Researcher: The target is the BRCT domain of DNA ligase from Mycoplasma pneumoniae: DTASIYFQKSFVITGSFPISRDTIKNLLVNKYDCRFTNNVTSKVDFVLAGIKATPRKLEQAKALNIPIINE

The starting nanobody, numbered sequentially rather than by an antibody scheme, is: EVQLVESGGGLVQPGRSLTLSCAASGFTVSNKNMGWYRQAPGKQRELVAAIYLGAPYYADSVKGRFTISRDNAKNSIYLQMNSLRPEDTALYYCAAIALSRGGTTYWGQGTQVTVSS

Backbone model:
Amino acid sequence: DTASIYFQKSFVITGSFPISRDTIKNLLVNKYDCRFTNNVTSKVDFVLAGIKATPRKLEQAKALNIPIINE
Amino acid sequence: EVQLVESGGGLVQPGRSLTLSCAASGFTVSNKNMGWYRQAPGKQRELVAAIYLGAPYYADSVKGRFTISRDNAKNSIYLQMNSLRPEDTALYYCAAIALSRGGTTYWGQGTQVTVSS
Repeated sequence: DTASIYFQKSFVITGSFPISRDTIKNLLVNKYDCRFTNNVTSKVDFVLAGIKATPRKLEQAKALNIPIINE
Repeated sequence: EVQLVESGGGLVQPGRSLTLSCAASGFTVSNKNMGWYRQAPGKQRELVAAIYLGAPYYADSVKGRFTISRDNAKNSIYLQMNSLRPEDTALYYCAAIALSRGGTTYWGQGTQVTVSS
């Protein structure tokens, strides 16, 4: 149920994570049939931000009101 | 206060199964990245299983044998460990895993699993 908010959504991933970024992408694509792109645009649904996430991408997400997942 | 309390460890023979439990208080597990780490004597703590944005992750060494699950009503996570091997012997910790530097990783006290003939 809570998984439905990510279903077929578009993500940008930035920064470092406890699990490799490629592994995270594969887990989320397999679970939610989602997509990952490199640039923050109006078509992006979520930004997944780890430690040392790129400040420009975070600023772009805020300007476009794109939720940043950084917990 | 945030607390994580592990239970279910014990001494078992190779090939047998155990279920570890982790009860959380002070926060809700349903929207957190939760995981199980283990640490054997003389080794670094390693992540063996996690629920990451709702998707399960497993280290290669435990894939197909271990299953992580979450029960939101009991505010708990579990680790089902099947086909146990002596190399699974370790102190197992439940953790709330921070994604970023601003988040805090919380740890339990651990529960011992010993797999021996």

Modeller: All structures and shifts in binding discussed here are computed from predicted complexes, not measured.

Researcher: What happens with the binder changes P56L in CDR2 and T104P in CDR3?

Modeller: The pair is computed to be favorable and becomes the template, the design that further changes build on. Leucine 56, like the proline, only grazes target L27, and position 104 has no lasting contact before or after. Binder L99 gains packing against target I69, so the benefit may come indirectly, from relocating a proline's backbone constraint.

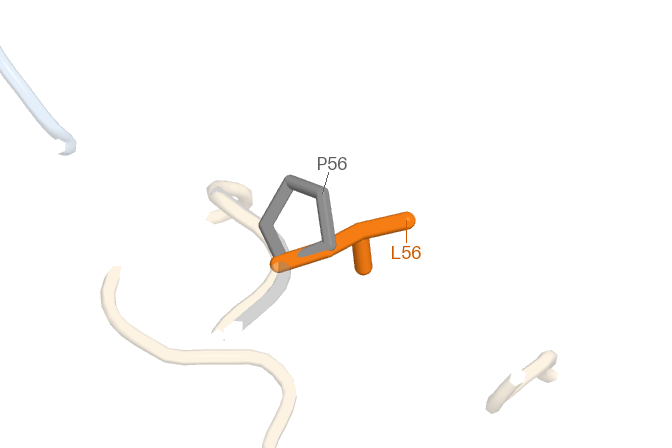
P56L is shown with the old side chain gray and the new one orange; target residues, blue in close-ups, are too distant to appear here. Throughout, dashed lines are the polar contacts of just the one model drawn; the discussion ignores those that don't recur across predictions.

Researcher: How about L53W in CDR2 with L99N in CDR3?

Modeller: That is expected to reduce affinity. Tryptophan 53 keeps target L28 and trades L48 for F17, I24 and I69. Asparagine 99 retains only target F17, losing I69, N70 and E71, while binder S100 loses its hydrogen bonds to N70. A small polar amide probably suits this largely hydrophobic patch poorly, though either change could be responsible.

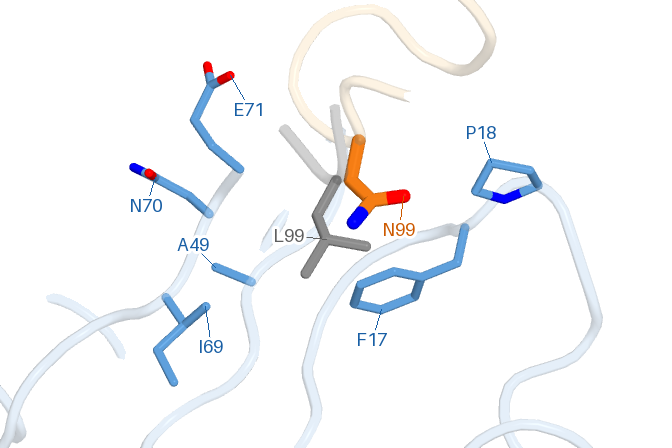
L99N is shown with target F17, I69, N70 and E71.

Researcher: And L56Y with Y57H, both in CDR2?

Modeller: This step is computed to be strongly unfavorable. Position 56 still just brushes target L27. Tyrosine 57 lies against target I19, T23 and L27, whereas the smaller, more polar histidine misses I19. CDR3 also gains target P18 but loses I69 and a backbone hydrogen bond to N70, so the cost may be spread across both loops.

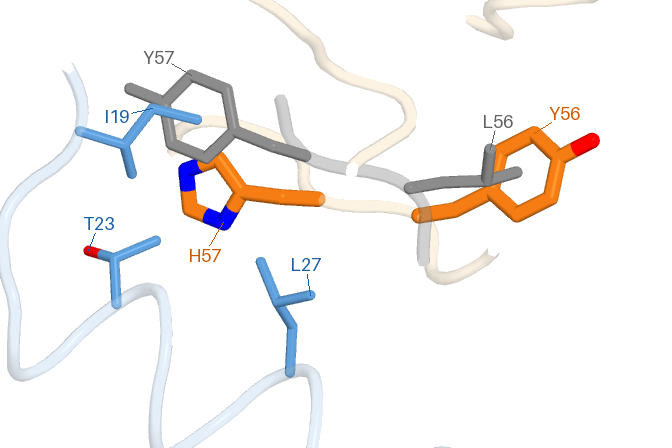
Y57H and L56Y appear with target I19, T23 and L27.

Researcher: What about Y52L in CDR2 with L99W?

Modeller: Together they are expected to enhance affinity, and both enter the template. Leucine 52 keeps target I19 but gives up P18 and I24. The broad tryptophan at 99 picks up those same residues, and its backbone hydrogen bond moves from target E71 to N70. Binder L53 adds target Y6 and I69. Shrinking one side chain may make room for the other.

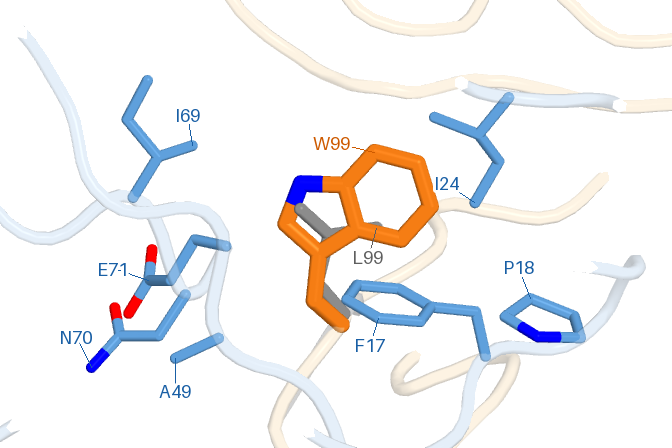
L99W is drawn among target F17, P18, I24, I69, N70 and E71.

Researcher: Suppose CDR2 takes L52T and L53Y.

Modeller: Affinity is expected to fall sharply. The short, polar threonine loses target I19. Tyrosine 53 reaches target E71 but loses Y6 and the backbone hydrogen bond to Y32. Binder A55 also parts from target K31, and binder W99 from I24 and I69, suggesting a wider disturbance of the hydrophobic fit.

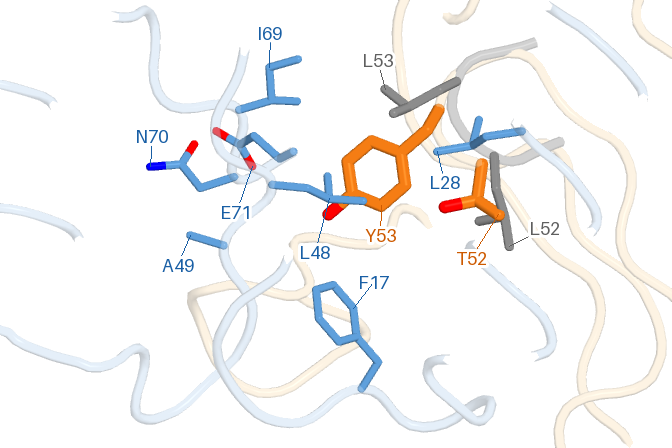
L53Y and L52T are shown with target L28, L48, I69 and E71.

Researcher: What do G54Y in CDR2 and S100F in CDR3 do?

Modeller: They are computed to be highly unfavorable. In the template, G54 skims target K31 and Y32, while S100 hydrogen-bonds to target N70. The variant cannot be placed reliably, so its contacts are unknown. Rings replacing such small residues may crowd the interface or distort the loops.

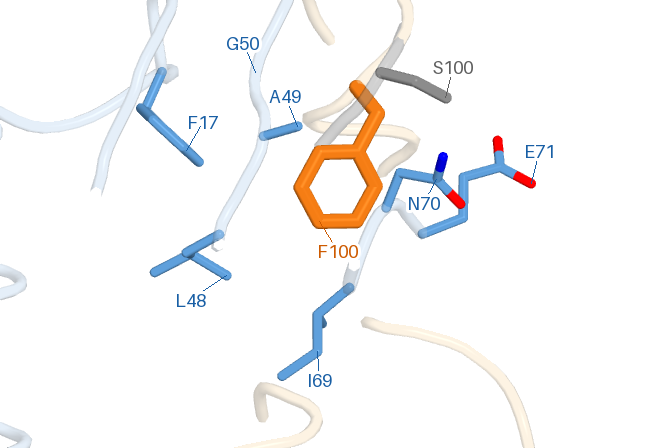
S100F appears with target A49, G50, N70 and E71.

Researcher: And L53Y paired with G54W?

Modeller: That is expected to reduce affinity greatly. Binder L53 normally nestles among target Y6, L28, L48 and I69, but this variant has no dependable binding geometry. Adjacent aromatics may be too bulky here, although there are no contacts to confirm it.

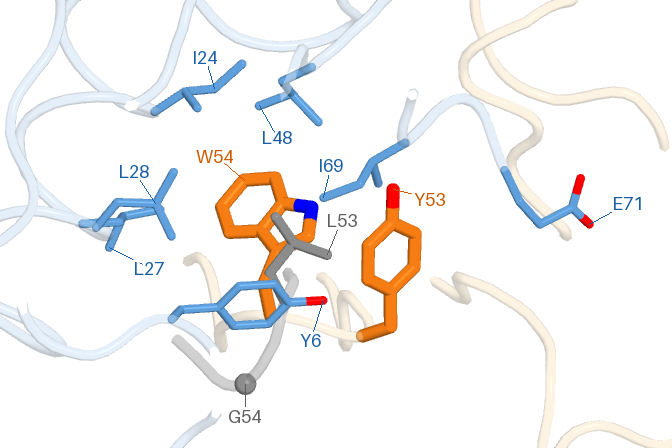
L53Y and G54W are drawn with target Y6, L28, L48 and I69.

Researcher: How does Y57N with W99M compare?

Modeller: It is computed to be about neutral, so the template stays. Asparagine 57 keeps target I19 and L27 but loses T23. Methionine 99 holds target F17, drops P18, I24 and I69, and adds a backbone hydrogen bond with E71. Neither ring seems indispensable, though the changes could offset each other.

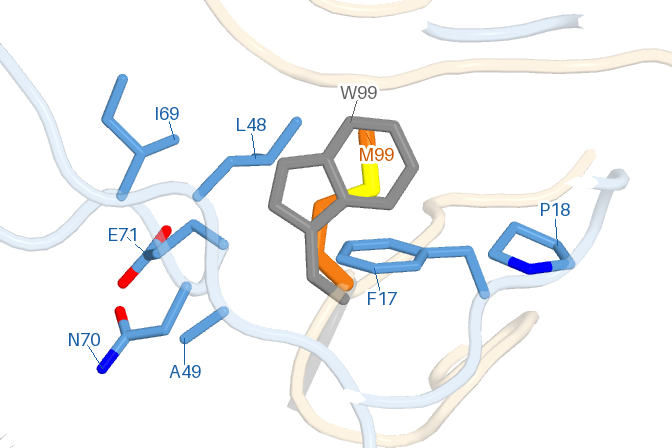
W99M is shown with target F17, P18, I69, N70 and E71.

Researcher: What about W99L and S100G in CDR3?

Modeller: This step is computed to be favorable and gives the new template. Leucine covers less than tryptophan but retains target F17, P18 and E71. Glycine gives up serine's packing and side-chain hydrogen bond to target N70, yet both binder positions still bond to N70 backbone to backbone. The contacts alone don't explain the gain; glycine's flexibility may let that pairing form with less strain.

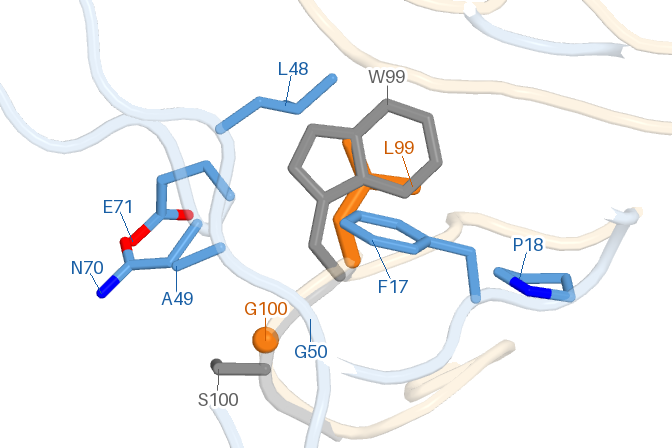
W99L and S100G appear with target F17, P18, N70 and E71.

Researcher: What if L56P and G100S restore those starting residues?

Modeller: The reversal is expected to reduce affinity. Position 56 remains at the fringe of target L27. Serine regains its extra contacts with target N70, but binder L99 loses its backbone bond there. Either that loss or proline's rigidity could contribute.

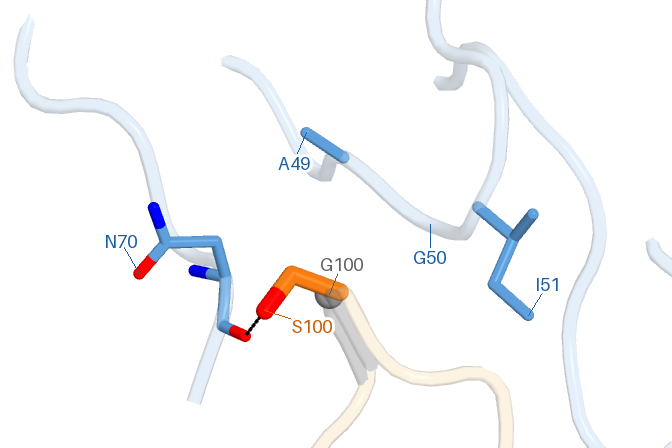
G100S is drawn beside target A49, G50, I51 and N70.

Researcher: And N31T in CDR1 with G100A?

Modeller: These changes are computed to be unfavorable. Threonine 31 just reaches target E71, where asparagine has no stable contact. Alanine adds packing against target N70, but binder L99 again loses its backbone bond, and binder L53 loses target Y6. Even a methyl group at 100 may shift the loop.

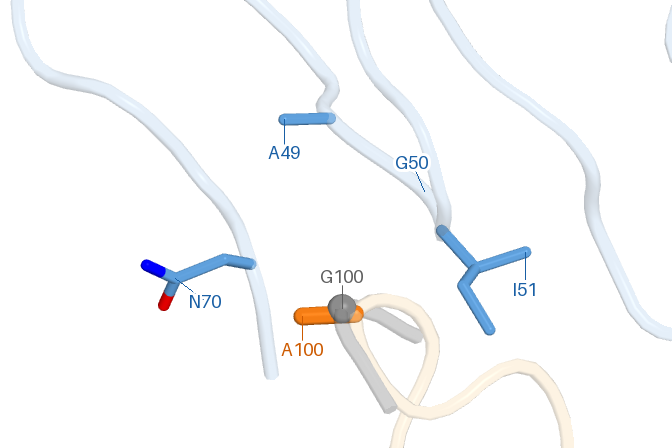
G100A is shown near target A49, G50, I51 and N70.

Researcher: How do Y57L and G100T fare?

Modeller: They are expected to reduce affinity substantially. Leucine 57 meets the same target residues as tyrosine. Threonine 100 rests against target A49, N70 and E71, but binder L53 loses target Y6 and I69, and binder L99 loses F17. The branched threonine may gain local contacts at the expense of the hydrophobic anchors, though leucine 57 could also fit less well.

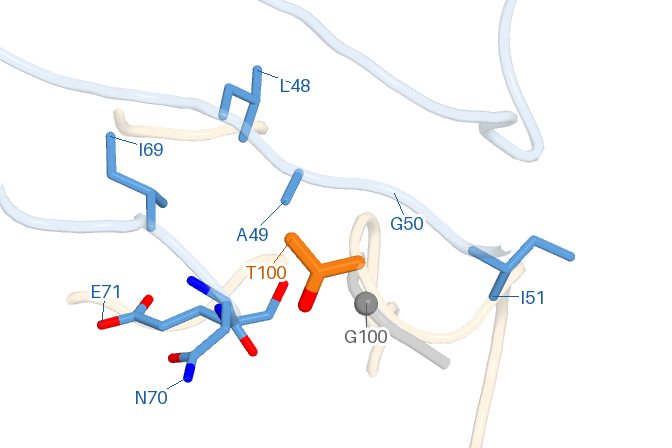
G100T appears with target A49, I69, N70 and E71.

Researcher: What about L53F with R101K in CDR3?

Modeller: The combination is computed to be very unfavorable. Phenylalanine keeps all of leucine's partners, and lysine stays positive and peripheral, brushing target N70 as well as I51. Binder L99 loses its backbone bond to N70, but the contacts hardly explain so large an effect. The rigid ring may fit leucine's site awkwardly.

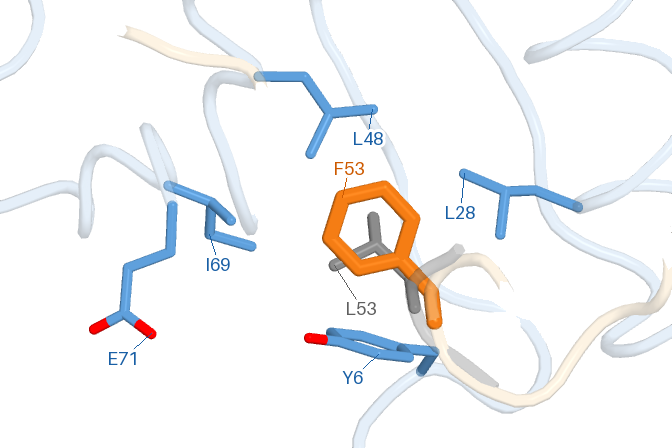
L53F is drawn among target Y6, L28, L48 and I69.

Researcher: Suppose CDR3 takes A98N and G100S.

Modeller: Expected affinity is about unchanged, and the template stays. Asparagine 98 settles against target E71, which alanine only skims. Serine bonds to target N70 through its side chain, while binder positions 99 and 100 both lose their backbone pairing with it. The new contacts may compensate, so glycine is not strictly required.

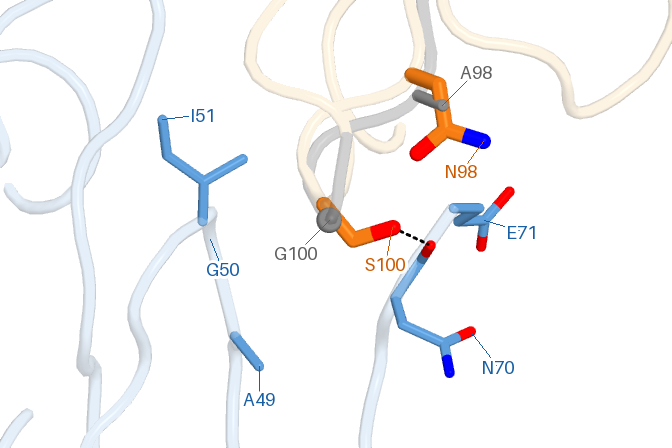
G100S and A98N are shown with target G50, N70 and E71.

Researcher: And N31H in CDR1 with G103L in CDR3?

Modeller: That is computed to be roughly neutral and is not carried forward. Position 31 remains without a consistent partner, and 103 loses a glancing contact with target P18. Binder L99 trades packing against P18 for target N70. Both changed positions seem peripheral.

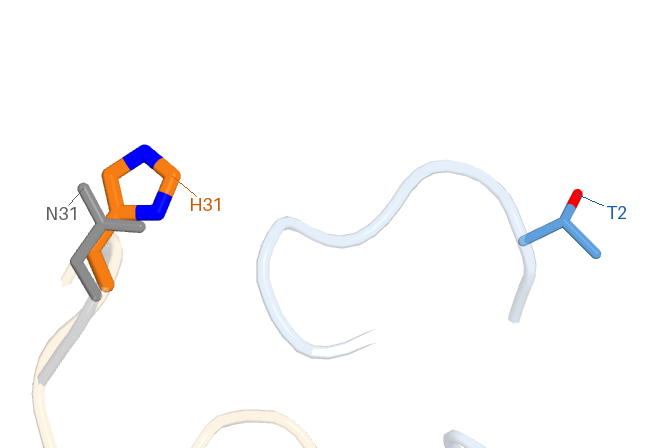
N31H appears with target T2.

Researcher: What do G54N and Y57F do in CDR2?

Modeller: They are expected to leave affinity much the same, so the template holds. Asparagine 54, like glycine, lightly touches target K31 and Y32. Phenylalanine 57 preserves the packing against target I19, T23 and L27, suggesting that tyrosine's hydroxyl adds little.

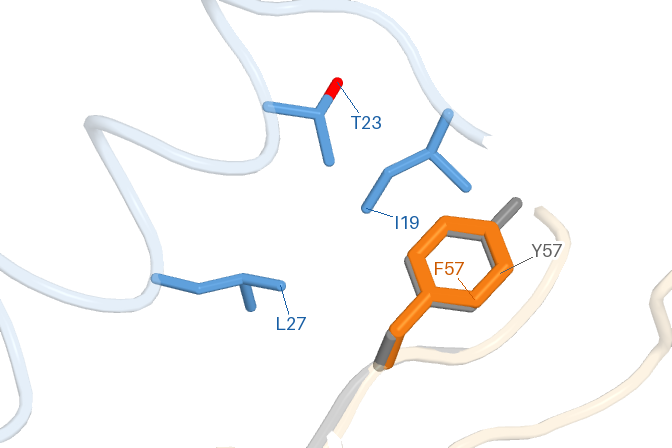
Y57F is drawn with target I19, T23 and L27.

Researcher: How about A55E and Y57D in that loop?

Modeller: This pair is computed to be strongly unfavorable. In the template, A55 sits against target L27 and K31, beside the patch that binder Y57 covers. The variant has no trustworthy predicted placement. Burying carboxylates on this mostly nonpolar surface is probably costly, even with target K31 nearby.

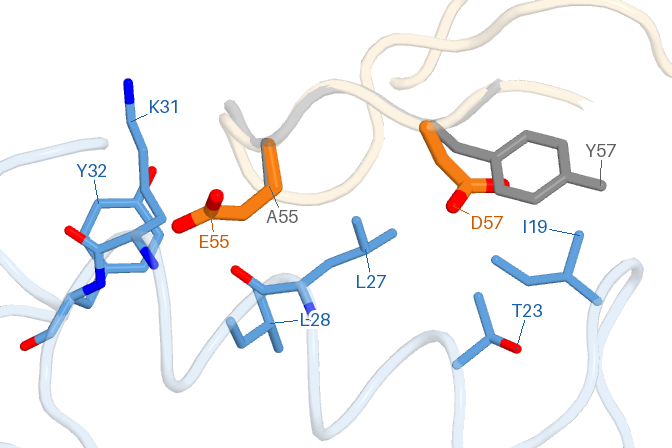
A55E and Y57D, laid onto the template's pose, are shown with target I19, T23, L27 and K31.

Researcher: And N33R in CDR1 with L53Y?

Modeller: A large reduction in affinity is expected. Binder N33 normally hydrogen-bonds to the backbone of target E71, and binder L53 occupies the hydrophobic site around target L28 and L48. Both replacements are larger and may not fit, but the modelled complex is too uncertain to show why it suffers.

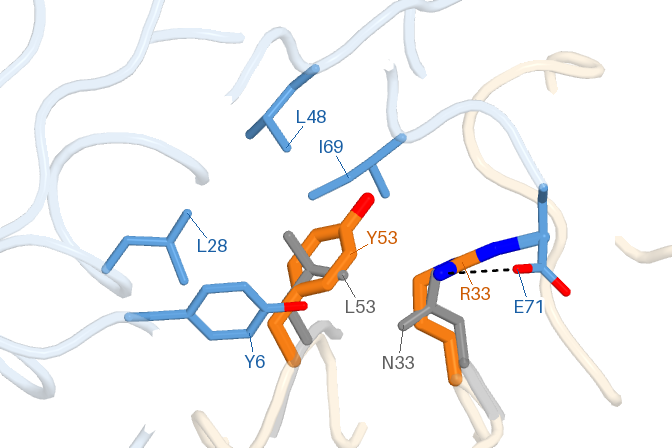
L53Y and N33R appear with target Y6, L28, L48, I69 and E71.

Researcher: What about A98G with R101K in CDR3?

Modeller: The step is computed to be about neutral, leaving the template in place. Position 98 still skims target N70 and E71, and 101 still grazes target I51. Lysine being tolerated here points to L53F as the likelier cause of the loss when those two are paired.

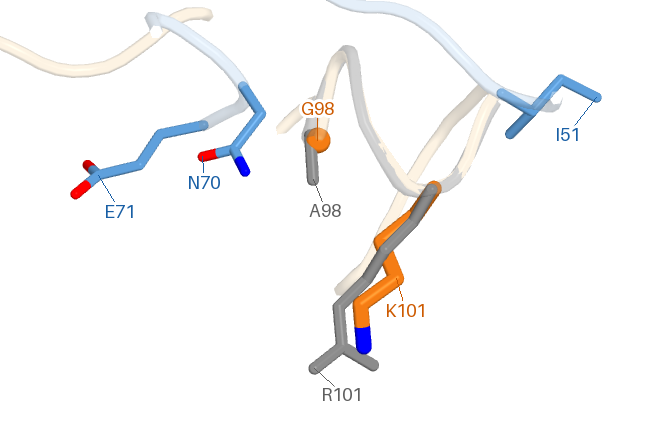
A98G and R101K are drawn with target I51, N70 and E71.

Researcher: Which design is best overall?

Modeller: The template carrying Y52L, P56L, S100G and T104P, with position 99 back at leucine: EVQLVESGGGLVQPGRSLTLSCAASGFTVSNKNMGWYRQAPGKQRELVAAILLGALYYADSVKGRFTISRDNAKNSIYLQMNSLRPEDTALYYCAAIALGRGGPTYWGQGTQVTVSS

Its interface is confidently predicted, and these changes are expected to enhance affinity greatly over the start.

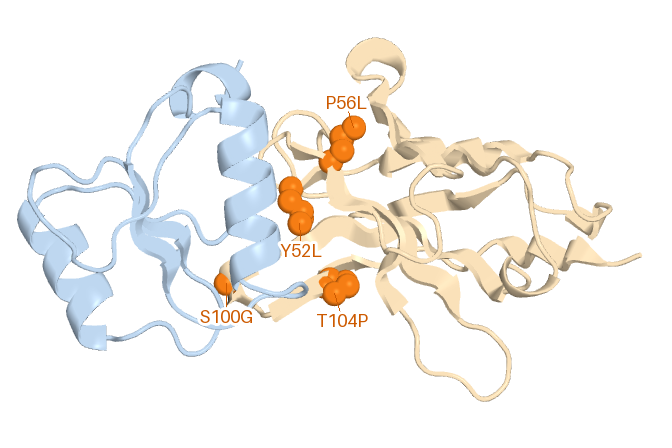
The whole final complex shows the target pale blue, the binder pale orange and the side chains that differ from the start as orange spheres.

Researcher: So what does this target want from a binder?

Modeller: The predictions favor moderately sized hydrophobic side chains alongside backbone hydrogen bonds, though paired changes make individual preferences inferences. In CDR2, that means leucine at 53 among target Y6, L28, L48 and I69, leucine at 52 against target I19, and alanine at 55 against target L27 and K31. Tyrosine or phenylalanine at 57 covers target I19, T23 and L27.

In CDR3, they favor a hydrophobic residue at 99 on target F17, best as leucine followed by glycine, with both backbones bonding to target N70. Binder N33 adds a bond to the backbone of target E71, while binder L56 and P104 may help indirectly.

The predictions argue against aromatics at binder positions 53 and 54, acidic residues at 55 and 57 together, asparagine at 99, and branched or bulky residues at 100. They favor preserving the fit of leucines 53 and 99 over simply adding contacts.